# Mutating an antibody Fv against a DUF3717 protein

The binder covers a mostly helical surface of a DUF3717 domain-containing protein from Burkholderiales. One helical stretch is largely polar, another presents alanines and bulkier hydrophobic side chains, and a charged loop lies between them.

Target sequence: MDITLSELEEAINYWRSLRPSRGEERALSPEVDALATVYAMMIFKQEKTIPMEQIDHTSQQLLESWRNKGN

Starting binder: VH: QVQLVQSGAEVKKPGASVKLSCKASGFTFTDSYMSWVRQAPGQGLEWMGEIDAEDGETNYAQKFQGRVTITADTSTSTAYMELSSLRSEDTAVYYCARIYTISMPRIGITLFLGIDSWGQGTLVTVSS VL: DIQMTQSPSSLSASVGDKVTITCHASQGLRVGLAWYQQKPGKAPKPLIYAASLLESGVPSRFSGGGSGADYTLTISSLQPEDFATYYCQQLVSDSSTFGQGTKVEIK

Folding the sequences together gives this model.
């Protein structure tokens, strides 16, 4: 499955609400930090989508949890 | 073409202040973060601080807190750094720099990825 | 503050050698790590941004890698123009820091 930049932004927002940083804009939770790294790589490569299998395992798990939100 | 052109060399006495300028061209200045980095003779690079040219917010290295002031004039696309209470240890080449950033305003995150442009440097000599 | 420790502080190498410089952070980093090259009397030159991406115009013999607290700059086949001092920088925290530098000298 491919992940879009828009879906990644939504997943980042979801994890930021569950794992809010303490203090400044730059202070990110480990979850948000992992997903933001994927986002940065997509921007640098000018890719609008990325196959799920090309994403690190931690970020894959975070994206799967986001897709299944509602627990 | 991105250019950062700095003001000329300065000679100061201990206790004085110095204010350096960095004129930017070739990019949208208000979309940028600007940083100041110094290098004493024979020494490594030392980060002094940064400014968001959009809103004027700053971050300073602890070592310089209270002595350094970084400002930006958006009407002239110019960043400034003022260092007060100068000592001989402040003798250095001072660089302005542009930071490459990615902003995600919908989630309020900005990533800072590296300096992608450096000014030519300004020598400040502090001698009694 | 995040402390950045480069190793080695200096090295001697011959043209054609593979050179690896490491940068150790006092806490884990993410994408906000960069590398610079500086020759005497010159401003630093950008080499690597976002830990692993080459700046425009940088030869492909340069590469950046690593994760967590440990990052590397590799020059796969050293050229005469590569004798310089190299610095890493973290831009993860509000207070950015540089490594102390690594001088690459001619053997």
């Amino acid at each position: 499955m491919d992940i879009t930049l828009s879906e990644l932004e939504e997943a980042i927002n979801y994890w930021r609400s569950l794992r809010p940083s303490r203090g400044e804009e730059r202070a990110l939770s480990p979850e948000v930090d992992a997903l933001a790294t994927v986002y940065a790589m997509m921007i640098f490569k000018q890719e609008k989508t990325i196959p799920m299998e090309q994403i690190d395992h931690t970020s894959q798990q975070l994206l799967e949890s986001w897709r299944n939100k509602g627990n | 073409q991105v250019q950062l052109v700095q003001s000329g060399a300065e000679v100061k006495k201990p206790g004085a202040s110095v204010k350096l300028s960095c004129k930017a061209s070739g990019f949208t200045f208000t979309d940028s973060y600007m940083s100041w980095v110094r290098q004493a003779p024979g020494q490594g690079l030392e980060w002094m601080g940064e400014i968001d040219a959009e809103d004027g917010e700053t971050n300073y290295a602890q070592k310089f807190q209270g002595r350094v002031t970084i400002t930006a004039d958006t009407s002239t696309s110019t960043a400034y750094m003022e260092l007060s209470s100068l000592r001989s240890e402040d003798t250095a080449v001072y660089y302005c720099a542009r930071i490459y950033t990615i902003s995600m305003p919908r989630i309020g995150i900005t990533l800072f990825l590296g300096i992608d442009s450096w000014g030519q440097g300004t020598l400040v000599t502090v001698s009694s | 503050d995040i402390q950045m420790t480069q190793s080695p502080s200096s090295l001697s190498a011959s043209v054609g050698d593979k050179v690896t410089i490491t940068c150790h952070a006092s806490q884990g980093l993410r994408v906000g790590l960069a590398w610079y090259q500086q020759k005497p009397g010159k401003a630093p030159k950008p080499l690597i941004y976002a830990a692993s991406l080459l700046e425009s115009g940088v030869p492909s013999r340069f590469s950046g890698g690593g994760s967590g607290a440990d990052y590397t700059l590799t020059i796969s086949s050293l050229q005469p123009e590569d004798f310089a001092t190299y610095y890493c920088q973290q831009l993860v925290s509000d207070s950015s820091t540089f490594g102390q530098g690594t001088k690459v000298e001619i053997k």

The structures are computed, and every effect on binding is a model's estimate rather than a measurement. Binder residues are marked heavy or light and numbered sequentially along each chain. Each step mutates the parent, meaning the best design so far.

## Step 1: heavy p.Ile107Thr

Heavy Ile107, in CDR-H3, rests against target Ile12 and Asn13 and makes a backbone hydrogen bond to target Arg16. What does a smaller, polar threonine do here?

Predicted affinity is much higher, and this design becomes the parent. Threonine keeps those contacts and adds target Glu9, while heavy Ile102 and Met104 gain packing. The benefit may come from the loop settling differently rather than from the hydroxyl itself.

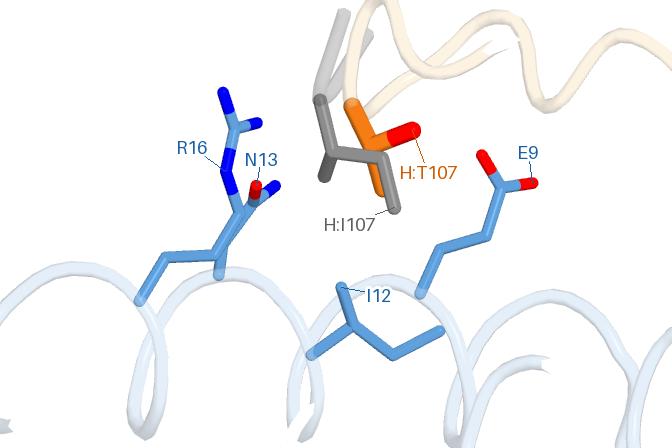
Heavy p.Ile107Thr, with the old side chain in gray, the new one in orange, and target Glu9, Ile12, Asn13 and Arg16 in blue. These views use one predicted model apiece and draw its polar contacts as dashes; only those that persist from model to model count as bonds in the text.

## Step 2: heavy p.Met104Leu + heavy p.Leu111Trp + light p.Leu53Ile

In CDR-H3, heavy Met104 touches target Glu9, Ala36 and Tyr39, and heavy Leu111 touches target Ala36. Light Leu53, in CDR-L2, lies against target Met41 and Phe44. What happens when all three change shape but stay hydrophobic?

Predicted affinity is far lower, so the parent stays. The model cannot place this binder reliably, leaving no contacts to interpret. Tryptophan might crowd the helix, but no single mutation can be blamed.

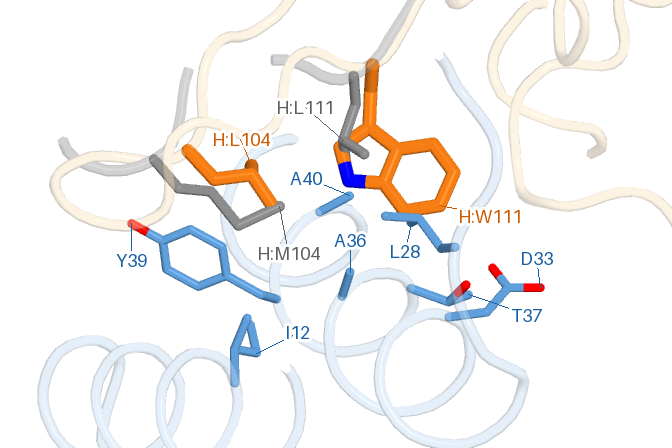
Heavy p.Met104Leu + heavy p.Leu111Trp, with target residues including Ile12, Ala36, Tyr39 and Ala40.

## Step 3: heavy p.Met104Phe

Suppose only heavy Met104 changes. How does an aromatic ring fare in its place beside target Glu9, Ala36 and Tyr39?

The mutation is dropped, as predicted affinity is much lower. No dependable binding arrangement emerges. Perhaps flexible methionine fits this site more easily than a rigid ring.

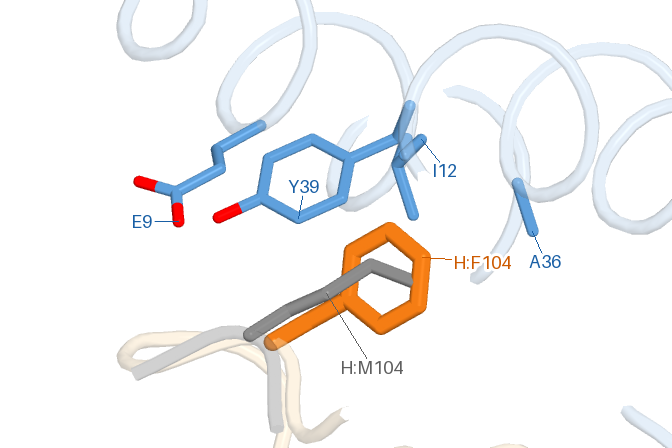
Heavy p.Met104Phe, with target Glu9, Ile12, Ala36 and Tyr39.

## Step 4: heavy p.Tyr100Phe + heavy p.Met104Phe + light p.Arg30Ser

Heavy Tyr100, in CDR-H3, contacts target Phe44, and light Arg30, in CDR-L1, contacts target Asp33. What if removing the first one's hydroxyl and the second one's charge accompanies the same replacement of heavy Met104?

Predicted affinity is lower, and the parent remains. Heavy Phe100 and light Ser30 keep their partners, and heavy Phe104 adds target Ile12 to methionine's contacts. Heavy Thr107 loses that same isoleucine, suggesting that the ring can fit at a cost to its neighbours, though the three effects cannot be separated.

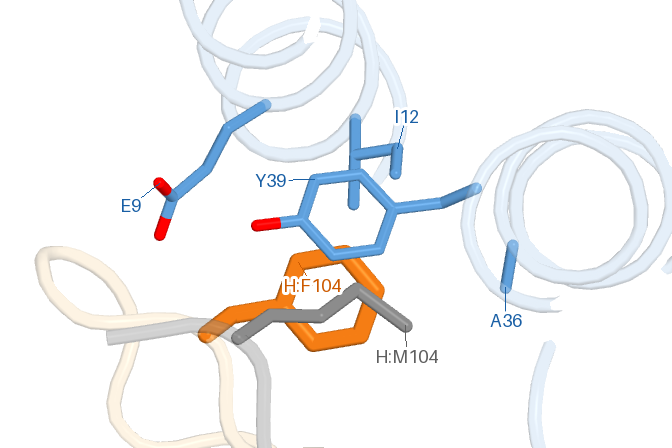
Heavy p.Met104Phe beside target Glu9, Ile12, Ala36 and Tyr39.

## Step 5: heavy p.Phe112Met

Heavy Phe112, in CDR-H3, leans on target Arg26. What follows from exchanging its ring for methionine?

Predicted affinity is about the same, and the parent is retained. Methionine finds no lasting partner on the target, which suggests that the ring's contact contributes little.

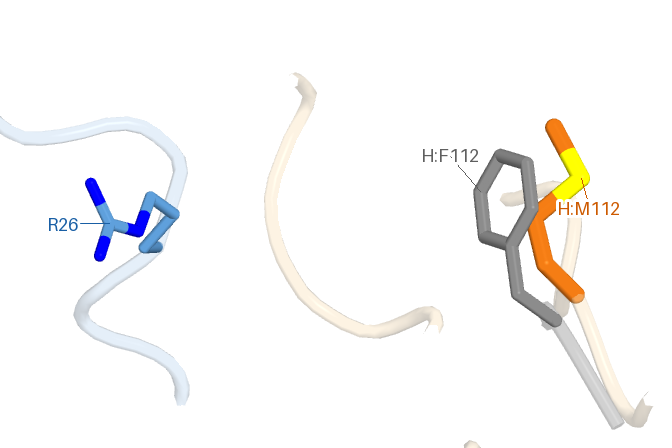
Heavy p.Phe112Met, with target Arg26.

## Step 6: heavy p.Ile109Met

Heavy Ile109, in CDR-H3, sits against target Arg16 and Leu28. How does a longer, unbranched side chain compare?

Methionine gives much higher predicted affinity and is carried forward. It keeps only the target Arg16 contact, but light Arg30 and Val31 gain backbone hydrogen bonds to target Asp33, and light Arg30 reaches target Thr37. Its flexibility may let CDR-L1 settle closer to the helix.

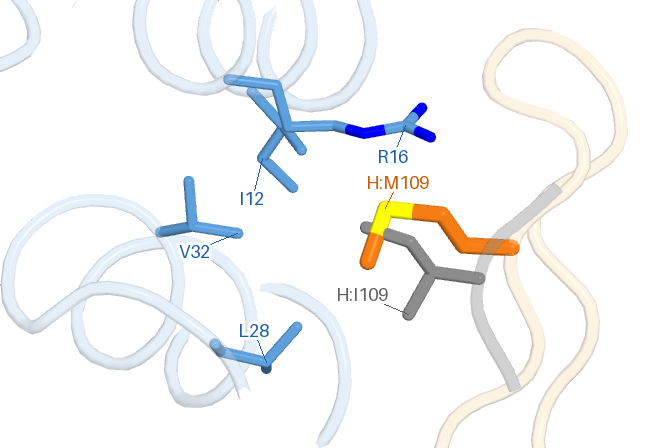
Heavy p.Ile109Met, with target Ile12, Arg16, Leu28 and Val32.

## Step 7: light p.Ala50Ile + light p.Asp94Tyr + light p.Ser95Gly

Light Ala50, in CDR-L2, grazes target Thr37. In CDR-L3, light Asp94 forms a salt bridge with target Arg26 near the like-charged target Glu25, while light Ser95 has no stable contact. What comes of enlarging the first two and trimming the third?

There is little change in predicted affinity, and none of the three is kept. Light Ile50 meets target Thr37, Ala40 and Met41, light Tyr94 hydrogen-bonds to the target loop's backbone, and light Gly95 remains unengaged. Lost contacts with target Arg26, including two salt bridges, may offset the gains.

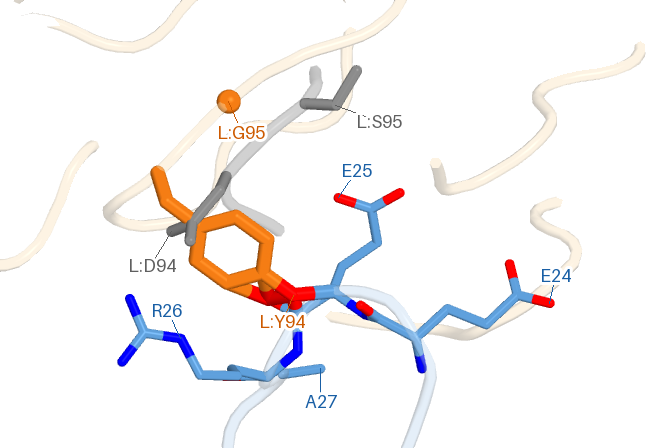
Light p.Asp94Tyr + light p.Ser95Gly, with target Glu24, Glu25, Arg26 and Ala27.

## Step 8: light p.Leu53Val

Light Leu53 spans target Met41 and Phe44. What is the effect of valine, one carbon smaller?

Predicted affinity ends up far lower, so leucine stays. Valine reaches target Phe44 but not Met41, and the CDR-L1 backbone bonds to target Asp33 disappear. Leucine's reach probably helps seat the light chain.

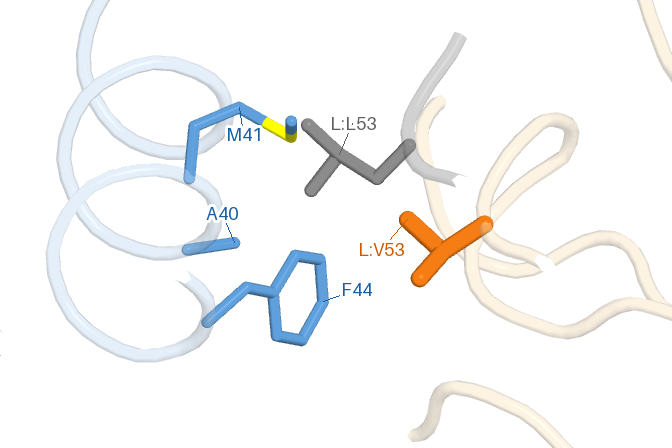
Light p.Leu53Val, with target Ala40, Met41 and Phe44.

## Step 9: light p.Asp94Arg

Light Asp94 pairs with target Arg26 and lies near target Glu25. What does reversing its charge do?

Predicted affinity is essentially unchanged, and the parent stands. Arginine still lies against target Arg26, now with like charges close together. The salt bridge may be worth little because the neighbouring glutamate repels aspartate.

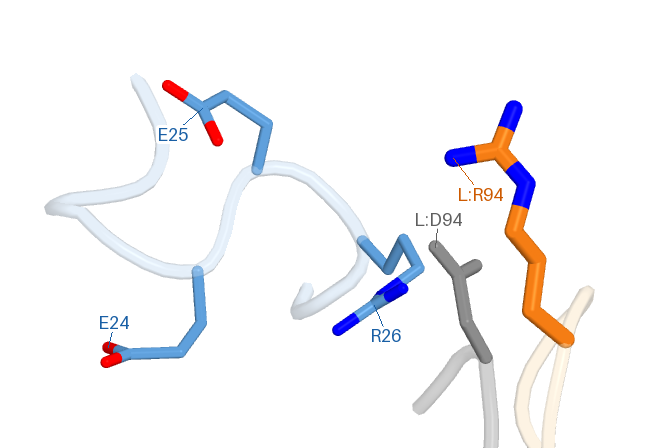
Light p.Asp94Arg, with target Glu24, Glu25 and Arg26.

## Step 10: heavy p.Arg106Tyr

Heavy Arg106, in CDR-H3, touches target Ser6 and Glu9, with a hydrogen bond to the first and a backbone hydrogen bond to the second. How does uncharged tyrosine do?

It roughly matches the parent in predicted affinity and is not adopted. The bond to target Ser6 goes, while the packing and backbone bond persist, so positive charge seems dispensable here.

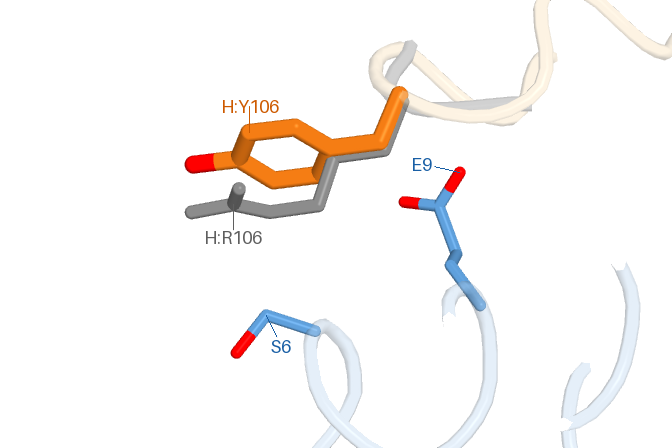
Heavy p.Arg106Tyr, with target Ser6 and Glu9.

## Step 11: heavy p.Arg106Lys

What if heavy Arg106, beside target Ser6 and Glu9, instead becomes lysine and keeps its charge?

Predicted affinity stays level, leaving the parent in place. Lysine keeps both hydrogen bonds and forms a salt bridge with target Glu10. Competition from water may limit the value of that pairing.

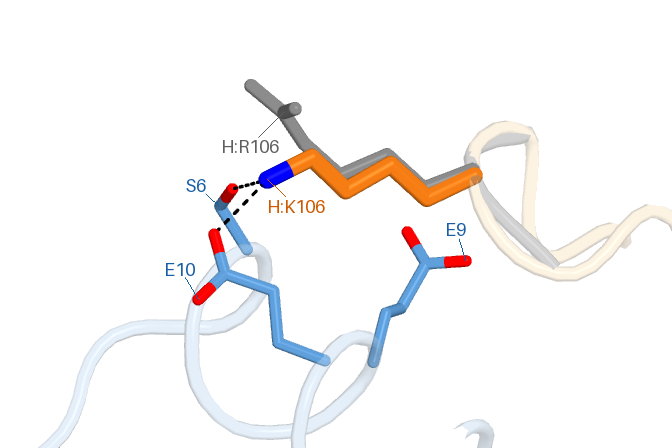
Heavy p.Arg106Lys, with target Ser6, Glu9 and Glu10.

## Step 12: heavy p.Leu113Ile

Heavy Leu113, in CDR-H3, contacts target Ala40 in this parent. Does moving its branch point matter?

Hardly: predicted affinity is similar, and leucine is retained. Isoleucine touches target Phe44 instead, apparently trading one hydrophobic contact for a comparable one.

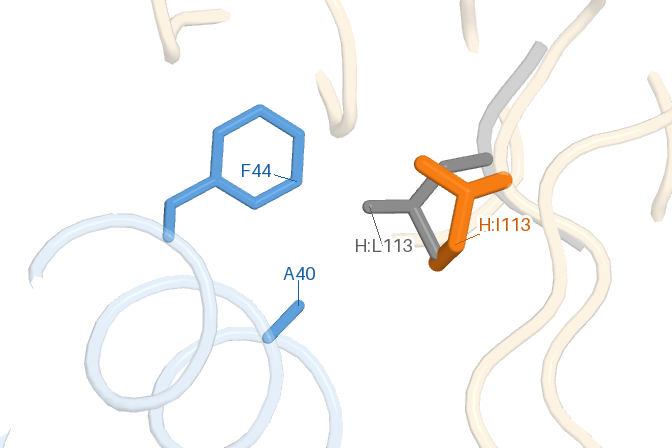
Heavy p.Leu113Ile, with target Ala40 and Phe44.

## Step 13: heavy p.Leu111Asp

Heavy Leu111 covers target Ala36. What happens with a carboxylate in its place?

The result is much lower predicted affinity, and the mutation is discarded. Aspartate only brushes target Ala36 and Ala40, and light Arg30 loses its hold on target Asp33 and Thr37. This nonpolar patch probably cannot compensate a charge for the water it sheds.

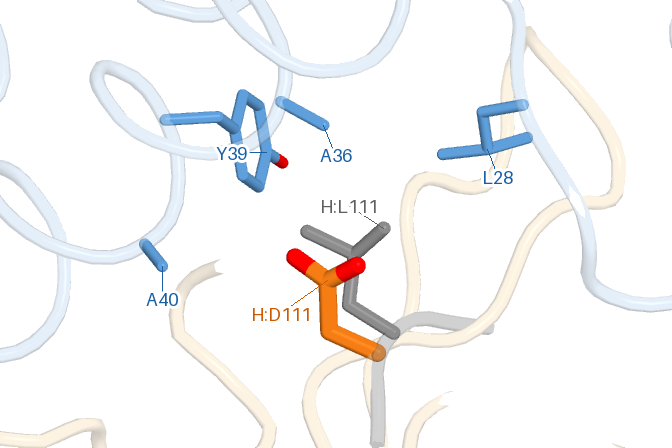
Heavy p.Leu111Asp, with target Leu28, Ala36, Tyr39 and Ala40.

## Step 14: heavy p.Thr107Ile + light p.Arg30Lys + light p.Asp94Arg

Heavy Thr107 contacts target Glu9, Ile12, Asn13 and Arg16. Light Arg30 engages target Asp33 and Thr37, and light Asp94 pairs with target Arg26. How do a reversion, a conservative swap and a charge reversal combine?

Together they give higher predicted affinity and become the new parent. Heavy Ile107 keeps threonine's packing but loses a backbone bond to target Glu9. Light Lys30 preserves arginine's contacts, and light Arg94 touches target Arg26 without a salt bridge. Heavy Met109 gains target Ile12 and Leu28, which may explain the improvement. No mutation earns individual credit, though threonine's earlier advantage may depend on its surroundings.

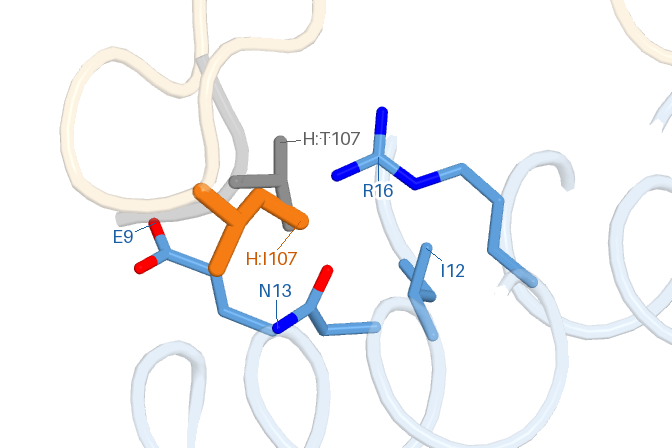
Heavy p.Thr107Ile, with target Glu9, Ile12, Asn13 and Arg16.

## Step 15: light p.Ala50His

Light Ala50 makes only glancing contact with target Thr37. What does a larger, polar histidine bring?

Predicted affinity comes out lower, so alanine stays. Histidine packs against target Thr37 and hydrogen-bonds to it, but light Lys30 loses that residue and other CDR-L1 contacts shift. The ring may displace a loop that is already well placed.

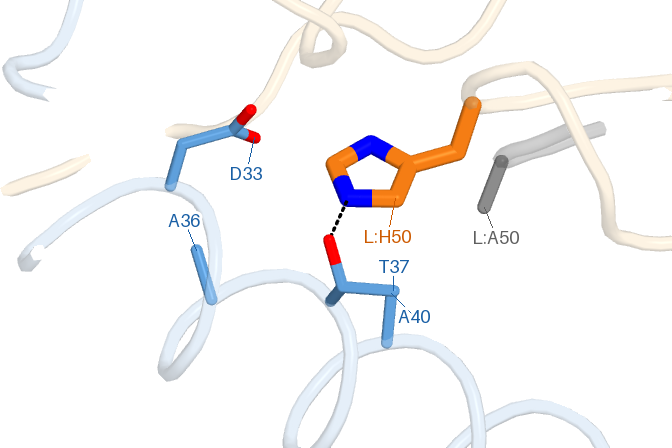
Light p.Ala50His, with target Asp33, Ala36, Thr37 and Ala40.

## The resulting design: heavy p.Ile109Met + light p.Arg30Lys + light p.Asp94Arg

The best design comes from step 14. Its predicted affinity is much higher than that of the start, and its interface is modelled with confidence. Heavy position 107 is back to isoleucine.

Final binder: VH: QVQLVQSGAEVKKPGASVKLSCKASGFTFTDSYMSWVRQAPGQGLEWMGEIDAEDGETNYAQKFQGRVTITADTSTSTAYMELSSLRSEDTAVYYCARIYTISMPRIGMTLFLGIDSWGQGTLVTVSS VL: DIQMTQSPSSLSASVGDKVTITCHASQGLKVGLAWYQQKPGKAPKPLIYAASLLESGVPSRFSGGGSGADYTLTISSLQPEDFATYYCQQLVSRSSTFGQGTKVEIK

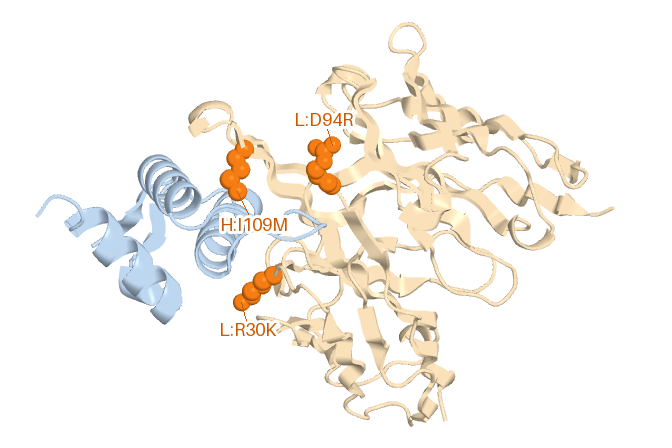
The final complex, with the target in pale blue, the binder in pale orange, and side chains that differ from the start as orange spheres.

## What this target wants

The predictions favor a largely hydrophobic CDR-H3 across the helices. That means flexible methionine at heavy 104, by target Tyr39, and at heavy 109, by target Arg16, with leucine at heavy 111 over target Ala36. Heavy 107 takes threonine or isoleucine depending on context, and both keep the backbone bond to target Arg16.

On the light chain, they favor leucine at 53, long enough to reach both target Met41 and Phe44, and a CDR-L1 backbone bonded to target Asp33, with arginine or lysine at light 30.

Heavy 106, 112 and 113 and light 94 tolerate the replacements tried, and making or breaking a salt bridge at heavy 106 or light 94 barely moves predicted affinity. The predictions argue against aspartate at heavy 111, phenylalanine at heavy 104, a shorter side chain at light 53 and histidine at light 50.